Engineer: The target is a BolA family transcriptional regulator from Halomicrobium.

Target sequence: MDTDEIERLIEAGIDGADATVTISHGTAEDDHYAARVVAPAFEGESLVDRHQRVYDALDGHMTTDIHAIEIETYTPGEAD

Starting antibody Fv, with heavy (HC) and light (LC) chains each numbered sequentially: VH: DVQLQESGPGLVKPSQSLSLTCTVTGYSITGGNLWNWIRQFPGNELEWMGYIAFDGEIRYNPSLKSRISITRDTSKNQFFLQLNPVTTEDTATYYCARLSLEGLYFDYWGQGTLVTVSA VL: DIKMTQSPSLMSASPGEKVTMTCSASSSVSYLYWYQQKPRSSPKPWIYLASNLASGVPARFSGSGSGTSYSLTISSMEAEDAATYYCQQGNLYTSTFGAGTKLEIK

The predicted pose of the binder on its target:
Amino acid sequence: MDTDEIERLIEAGIDGADATVTISHGTAEDDHYAARVVAPAFEGESLVDRHQRVYDALDGHMTTDIHAIEIETYTPGEAD
Amino acid sequence: DVQLQESGPGLVKPSQSLSLTCTVTGYSITGGNLWNWIRQFPGNELEWMGYIAFDGEIRYNPSLKSRISITRDTSKNQFFLQLNPVTTEDTATYYCARLSLEGLYFDYWGQGTLVTVSA
Amino acid sequence: DIKMTQSPSLMSASPGEKVTMTCSASSSVSYLYWYQQKPRSSPKPWIYLASNLASGVPARFSGSGSGTSYSLTISSMEAEDAATYYCQQGNLYTSTFGAGTKLEIK
Repeated sequence: MDTDEIERLIEAGIDGADATVTISHGTAEDDHYAARVVAPAFEGESLVDRHQRVYDALDGHMTTDIHAIEIETYTPGEAD
Repeated sequence: DVQLQESGPGLVKPSQSLSLTCTVTGYSITGGNLWNWIRQFPGNELEWMGYIAFDGEIRYNPSLKSRISITRDTSKNQFFLQLNPVTTEDTATYYCARLSLEGLYFDYWGQGTLVTVSA
Repeated sequence: DIKMTQSPSLMSASPGEKVTMTCSASSSVSYLYWYQQKPRSSPKPWIYLASNLASGVPARFSGSGSGTSYSLTISSMEAEDAATYYCQQGNLYTSTFGAGTKLEIK
């Protein structure tokens, strides 16, 4: 799956999110990615809840298009 | 080279407390992921019991919520299960397991420890 | 509240046979996993996210399905594949396992 498509899915699923997605292993054909997600919506949420929001935004793609995704989540204040 | 290992008493009397320790090597329990307890009954049925997350957040199976406590000691890289009170129906093999936040599956399991609840 | 039903509960296959076992959910699930367990051993991750083979799993294994219906297939049975296979669904808050399919070698 193209990293730009993954970024778009995350940003569409989480209001105000800025997602940066890279390939974490080998080639894009391995379908292993890393995502850095910054969103005001994460304010006051636990890290587990933030991870679940990202997975919810990727729903339907985690079984066919994305085999593994390393996720880091931040509020805008945490990202500075 | 992540390893999990359960330890604790193998025999507990009804109405008492079951206490188990999971010792983790090769990965810090505060470094990521979810640190779970799962049990397997004599009929081979698996039941997820709950976890403590890398950030300290705790979730329990609602069926156990009144009896279960999961805690950790980050300086020893250990997490713990307490189930109180127990009955003979709590006889099972108890596993600790890591749920990977990258793939959402239990990627590392301990060897399991049998706990028998008997008078 | 999702119930996972595995079928059959017990099956046998000869070496070289194709094996298919199923896992059904009472309502649609997003994330489906399979584990292999041999006697006196802990479960091992086998297939994650419905179709991805865990590390070290032989290429003769495959997984498929979506929504409420999933399957694990062995293209050509080998003696070492005799085990119990569990499906599991969940999110970061809860997990539910099926009752397992015990696969025996003929």

Analyst: Every structure and binding effect here is a computed prediction, not a measurement.

Engineer: Give a verdict on HC G32I, E102S and G103Q together: tighter, looser, or the same binding?

Analyst: Tighter, by prediction. In CDR-H3, S102 keeps the backbone hydrogen bond to target I69 and drops a negative charge beside target E70, while Q103 packs against target A68. I32 in CDR-H1 grazes target H51. Less repulsion and added packing may outweigh the lost hydrogen bonds to target Y55 and D59. This becomes the incumbent.

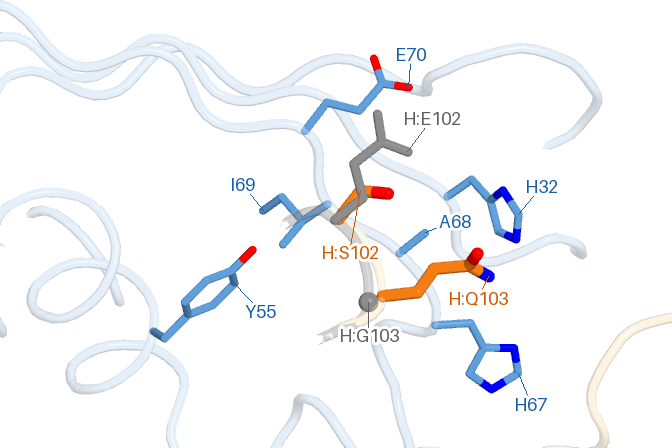
HC E102S and G103Q near target A68, I69 and E70, with old side chains gray, new ones orange and target residues blue. The close-ups each come from a single predicted structure, whose polar contacts are dashed; the discussion ignores those that don't recur across predictions.

Engineer: What happens to binding in the LC N52S, N91M and Y93W variant?

Analyst: It likely goes down. Serine at CDR-L2 position 52 loses asparagine's hydrogen bond to target H67. In CDR-L3, W93 lacks the hydroxyl that bonded to target D49, and M91 leaves target Q52. The missing hydrogen bonds are plausible causes, so the incumbent stays.

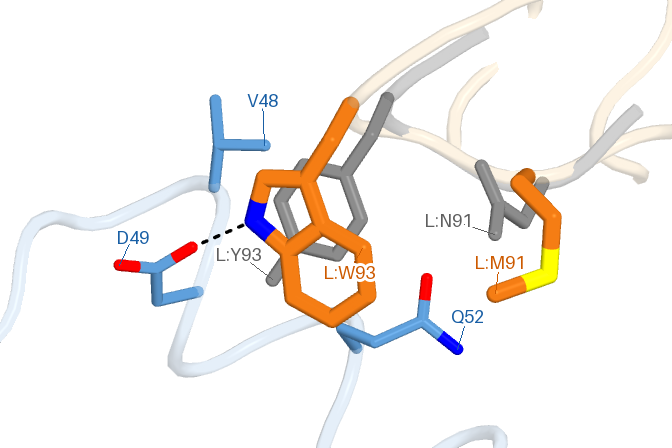
LC Y93W and N91M with target V48, D49 and Q52.

Engineer: Will LC S51T let the binder engage the target more strongly?

Analyst: No, about as strongly in the model. This CDR-L2 serine hydrogen-bonds to the backbone of target T63, whereas threonine only brushes T63 and T64. That bond appears dispensable, but the change is not kept.

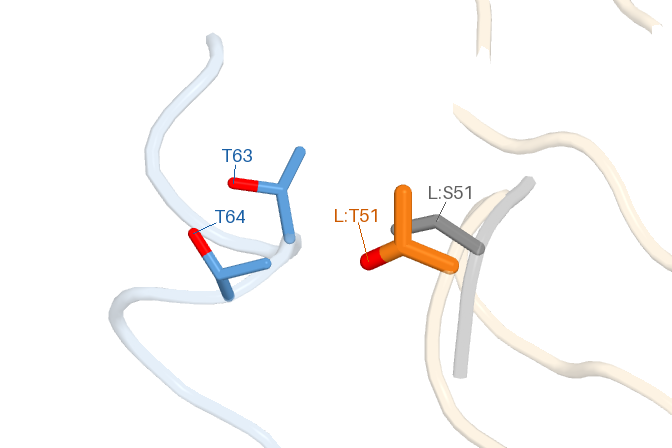
LC S51T beside target T63 and T64.

Engineer: Does combining HC L101G with LC S51V and N91Y strengthen binding?

Analyst: No, predicted binding gets far weaker, and the incumbent stands. The variant has no reliable pose, so its contacts cannot be read. HC L101 in CDR-H3 had rested on target H51 and bonded through its backbone to Y55. Glycine removes that packing and may loosen the loop, though either LC change could contribute.

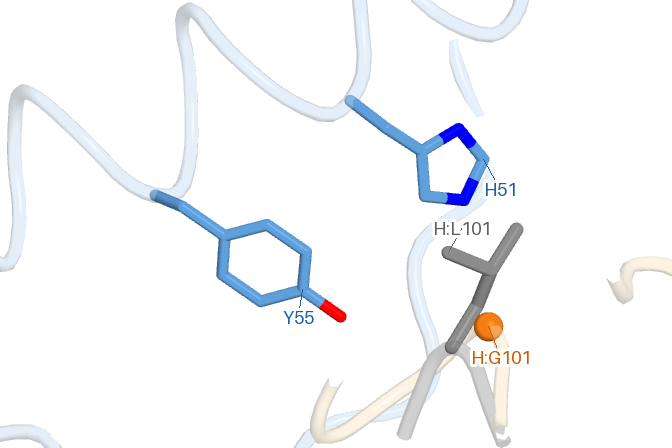
HC L101G laid onto the incumbent's pose, with target H51 and Y55.

Engineer: What is the verdict on HC F54Y and E57S with LC Y48F?

Analyst: About the same predicted binding, so nothing carries forward. In CDR-H2, Y54 keeps target L47 but loses H51. S57 gives up a hydrogen bond to target S46 while removing a like charge near D49. LC F48, in the framework, sits more closely on target H67. Gains and losses may cancel.

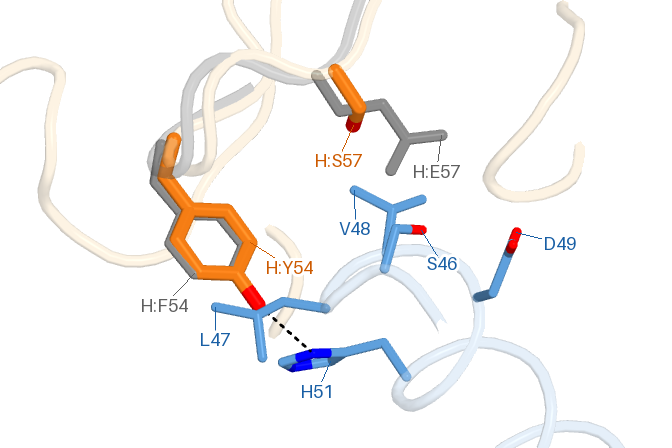
HC F54Y and E57S near target S46, L47, D49 and H51.

Engineer: How does binding respond to HC L34V and S102Y with LC Y31M?

Analyst: It likely falls. HC V34 loses a faint touch on target V48, Y102 makes the same contacts as serine, and LC M31 in CDR-L1 adds target Y55 to its M62 contact. Elsewhere, HC L101 comes off target H51 and HC E57 loses its bond to S46, which may outweigh new LC packing. The incumbent stays.

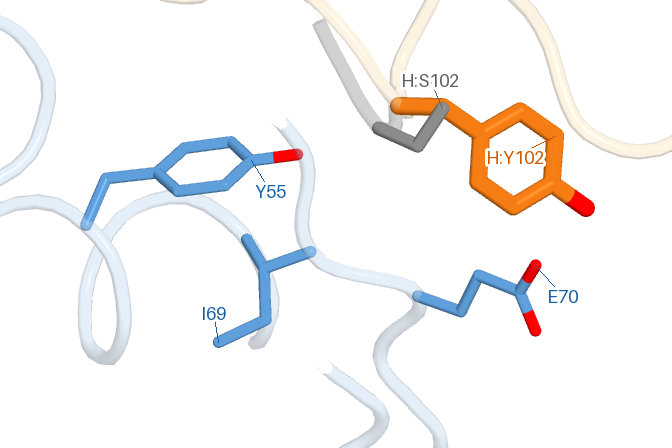
HC S102Y with target Y55, I69 and E70.

Engineer: Will HC L34F, Y51L and L101F make the binder engage more strongly?

Analyst: No, it is predicted to engage much less strongly, and all are dropped. F34 packs on target V48 as L51 withdraws from it. F101 extends from target H51 to E70 and I71, while HC S102 loses its E70 packing. The contacts do not explain so large a decline, though bulky rings could strain the loops.

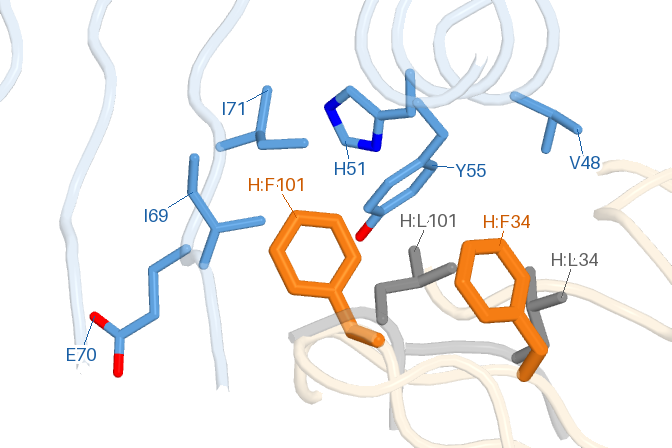
HC L101F and L34F near target V48, H51, E70 and I71.

Engineer: Does HC Y51V with LC Y48W and L49Y strengthen binding?

Analyst: No, modelled binding gets far weaker, leaving the incumbent in place. LC W48 packs on target H67, and Y49 covers target M62 and T63 as leucine did. HC V51 loses its slight contact with target V48, and HC E57 loses its S46 bond. Crowding by the larger rings is possible, but the contacts leave the size of the drop unexplained.

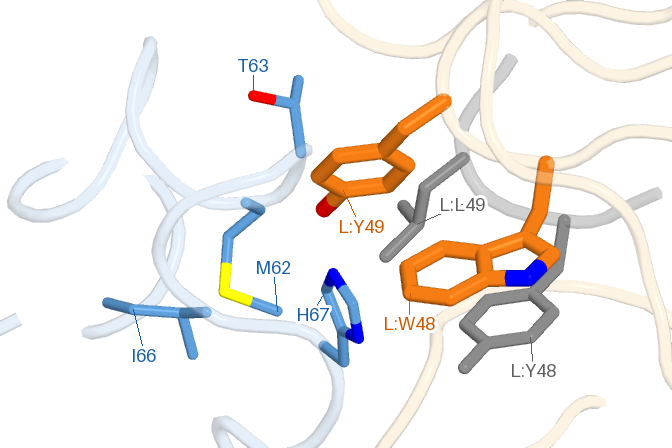
LC L49Y and Y48W with target M62, T63 and H67.

Engineer: Tighter, looser or the same for HC F54Y with LC Y31F and Y48N?

Analyst: Looser, by prediction, so none is kept. HC Y54 again loses target H51, LC F31 still meets M62, and LC N48 no longer reaches H67. F54Y also appeared in a neutral round, so suspicion leans toward the LC changes, without separating them.

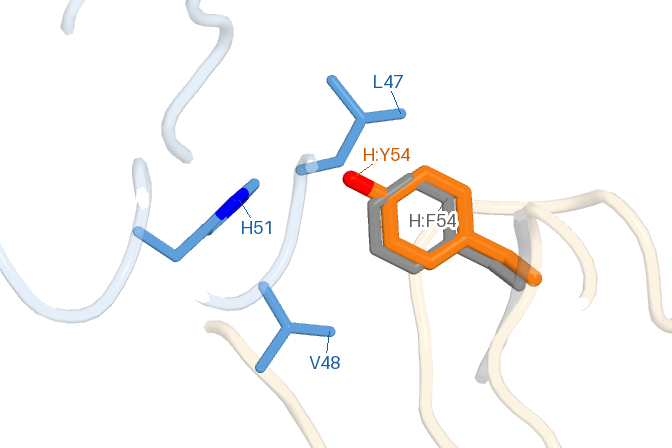
HC F54Y beside target L47, V48 and H51.

Engineer: What happens to binding with HC G31S and F54W plus LC A54V?

Analyst: It likely goes up, and this becomes the incumbent. HC W54 retains target L47 and H51 and adds V48, so its broader ring seems to suit this largely nonpolar helical patch. HC S31 and LC V54 make no lasting target contact, but indirect effects remain possible. LC hydrogen bonds to target D59 and the Y55 backbone also return.

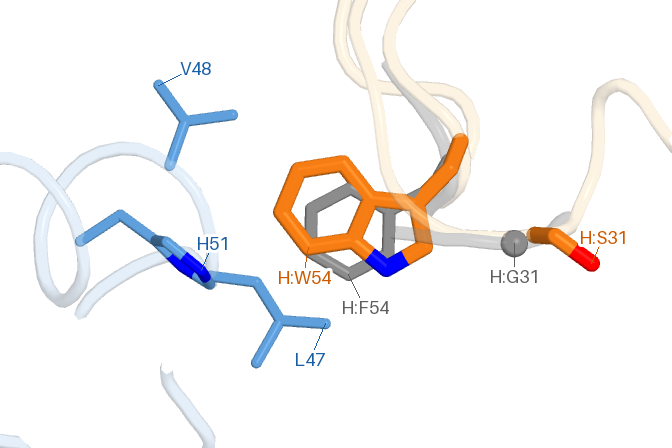
HC F54W and G31S with target L47, V48 and H51.

Engineer: Will HC D55S let the binder engage more strongly?

Analyst: Yes, more strongly in the model, making it the new incumbent. Both side chains at this CDR-H2 position lie against target L47, and LC S30 loses its bond to target D59, so contacts alone do not explain the gain. Shedding a negative charge beside a leucine, on an acidic target, plausibly helps.

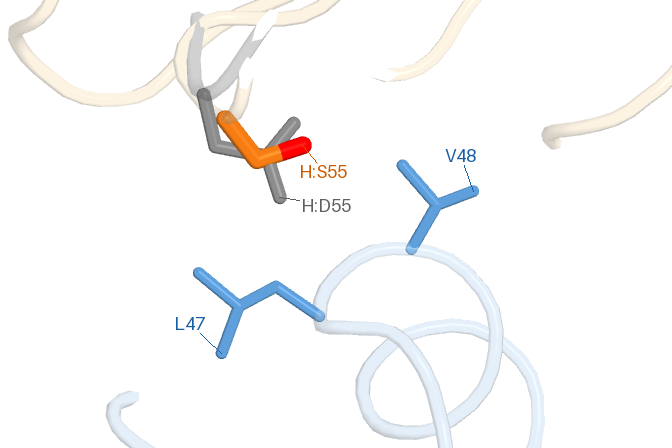
HC D55S next to target L47 and V48.

Engineer: Does the set HC I32E, S102I and Q103G strengthen binding?

Analyst: No, computed binding gets weaker, and the incumbent holds. E32 adds negative charge and only skims target H51, where isoleucine had packed. I102 contacts target A68 and E70 but loses the backbone bond to the I69 strand, and G103 leaves A68. Any of these could be costly.

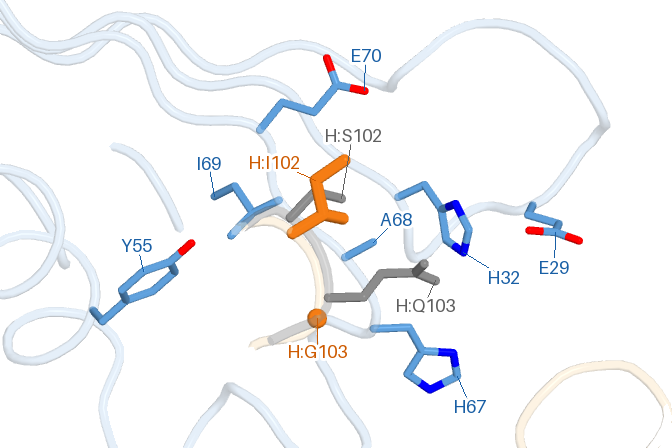
HC S102I and Q103G near target A68, I69 and E70.

Engineer: Give a verdict on HC R59L with LC L49A and N91Q.

Analyst: Much looser, by prediction, so all are dropped. HC L59 in CDR-H2 cannot form arginine's salt bridge to target D49, and LC Y93 loses its bond to that aspartate too. LC A49 keeps target T63 but falls short of M62 and H67, while LC Q91 leaves Q52. Weakening separate patches at once probably explains the large loss.

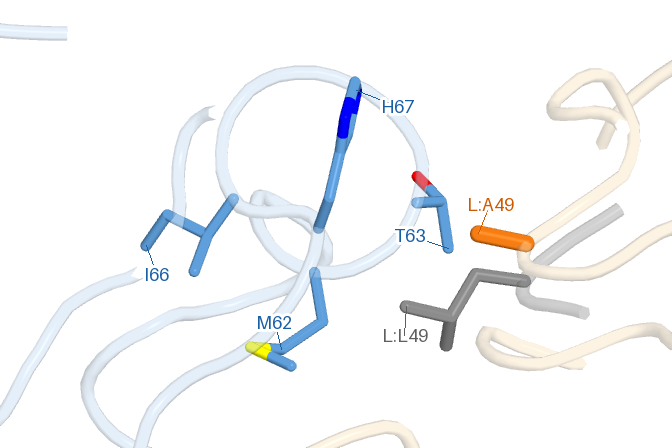
LC L49A with target M62, T63 and H67.

Engineer: What happens to binding with HC Y51M and LC N52Y and L92F?

Analyst: It likely goes down, so the incumbent stays. LC Y52 keeps a hydrogen bond to target H67 and adds one to the T63 backbone. However, LC F92 loses the backbone bond to target Q52, despite covering the same residues as leucine, and LC Y93 comes off Q52 too. HC M51 loses its touch on target V48. The disturbance around Q52 may be responsible.

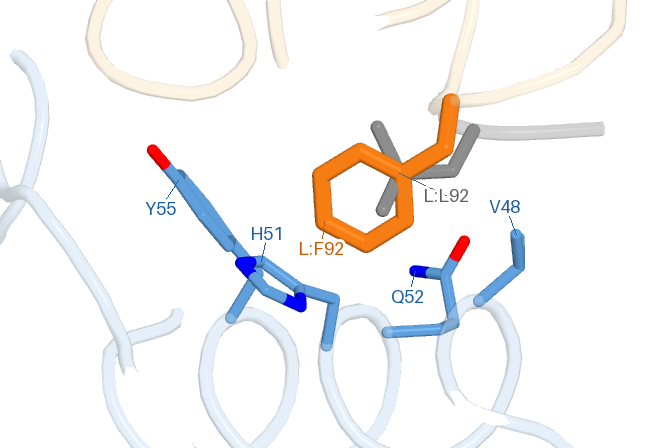
LC L92F among target V48, H51, Q52 and Y55.

Engineer: Will HC Q103G alone let the binder engage more strongly?

Analyst: No, less strongly in the model, and glutamine stays. Glycine loses the packing on target A68, and the return of LC S30's bond to target D59 does not compensate. This isolates a benefit from Q103, probably through packing or a steadier loop.

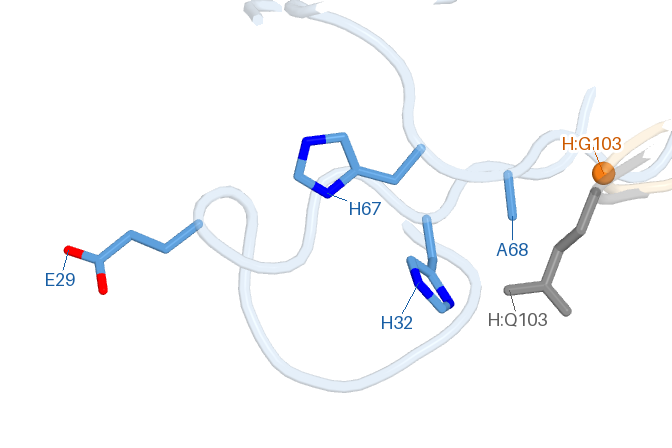
HC Q103G near target H32, H67 and A68.

Engineer: Which design is best overall?

Analyst: The incumbent carrying HC G31S, G32I, F54W, D55S, E102S and G103Q with LC A54V. It has a confidently modelled interface and is predicted to bind far better than the start.

Final sequence: VH: DVQLQESGPGLVKPSQSLSLTCTVTGYSITSINLWNWIRQFPGNELEWMGYIAWSGEIRYNPSLKSRISITRDTSKNQFFLQLNPVTTEDTATYYCARLSLSQLYFDYWGQGTLVTVSA VL: DIKMTQSPSLMSASPGEKVTMTCSASSSVSYLYWYQQKPRSSPKPWIYLASNLVSGVPARFSGSGSGTSYSLTISSMEAEDAATYYCQQGNLYTSTFGAGTKLEIK

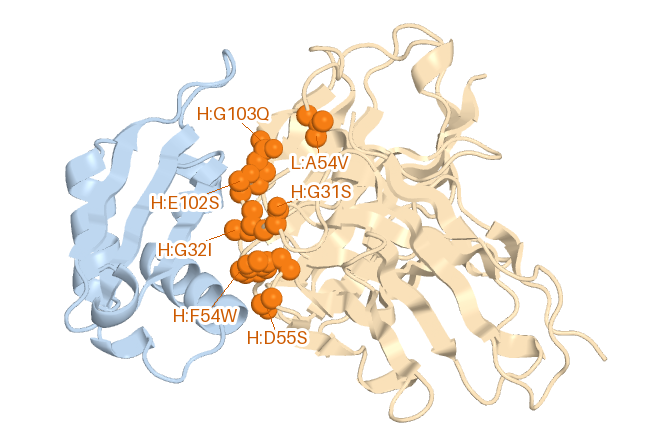
The whole final complex, with the target pale blue, the binder pale orange and side chains that differ from the start as orange spheres.

Engineer: What does this target want from a binder?

Analyst: The predictions favor nonpolar cover on the helix spanning target L47 to Y55, from HC I32, W54, L101 and L104 and LC L92. Target D49 appears to want a positive partner and a hydrogen-bond donor, supplied by HC R59 and LC Y93. Along target A68 to E70, they favor a small neutral HC S102 bonding through its backbone, with Q103 beside it. Around target M62, T63 and H67, the best design keeps LC Y31, Y48, L49 and N52.

Among changes tested alone, the predictions favor serine over aspartate at HC 55 and glutamine over glycine at HC 103. Grouped rounds suggest more tentatively avoiding acidic residues at HC 32 and 102, replacing HC Y51, or swapping the leucines at HC 101, LC 49 and LC 92 for rings. Shrinking HC L101 or LC L49, or removing D49's partners, also accompanies weaker predicted binding.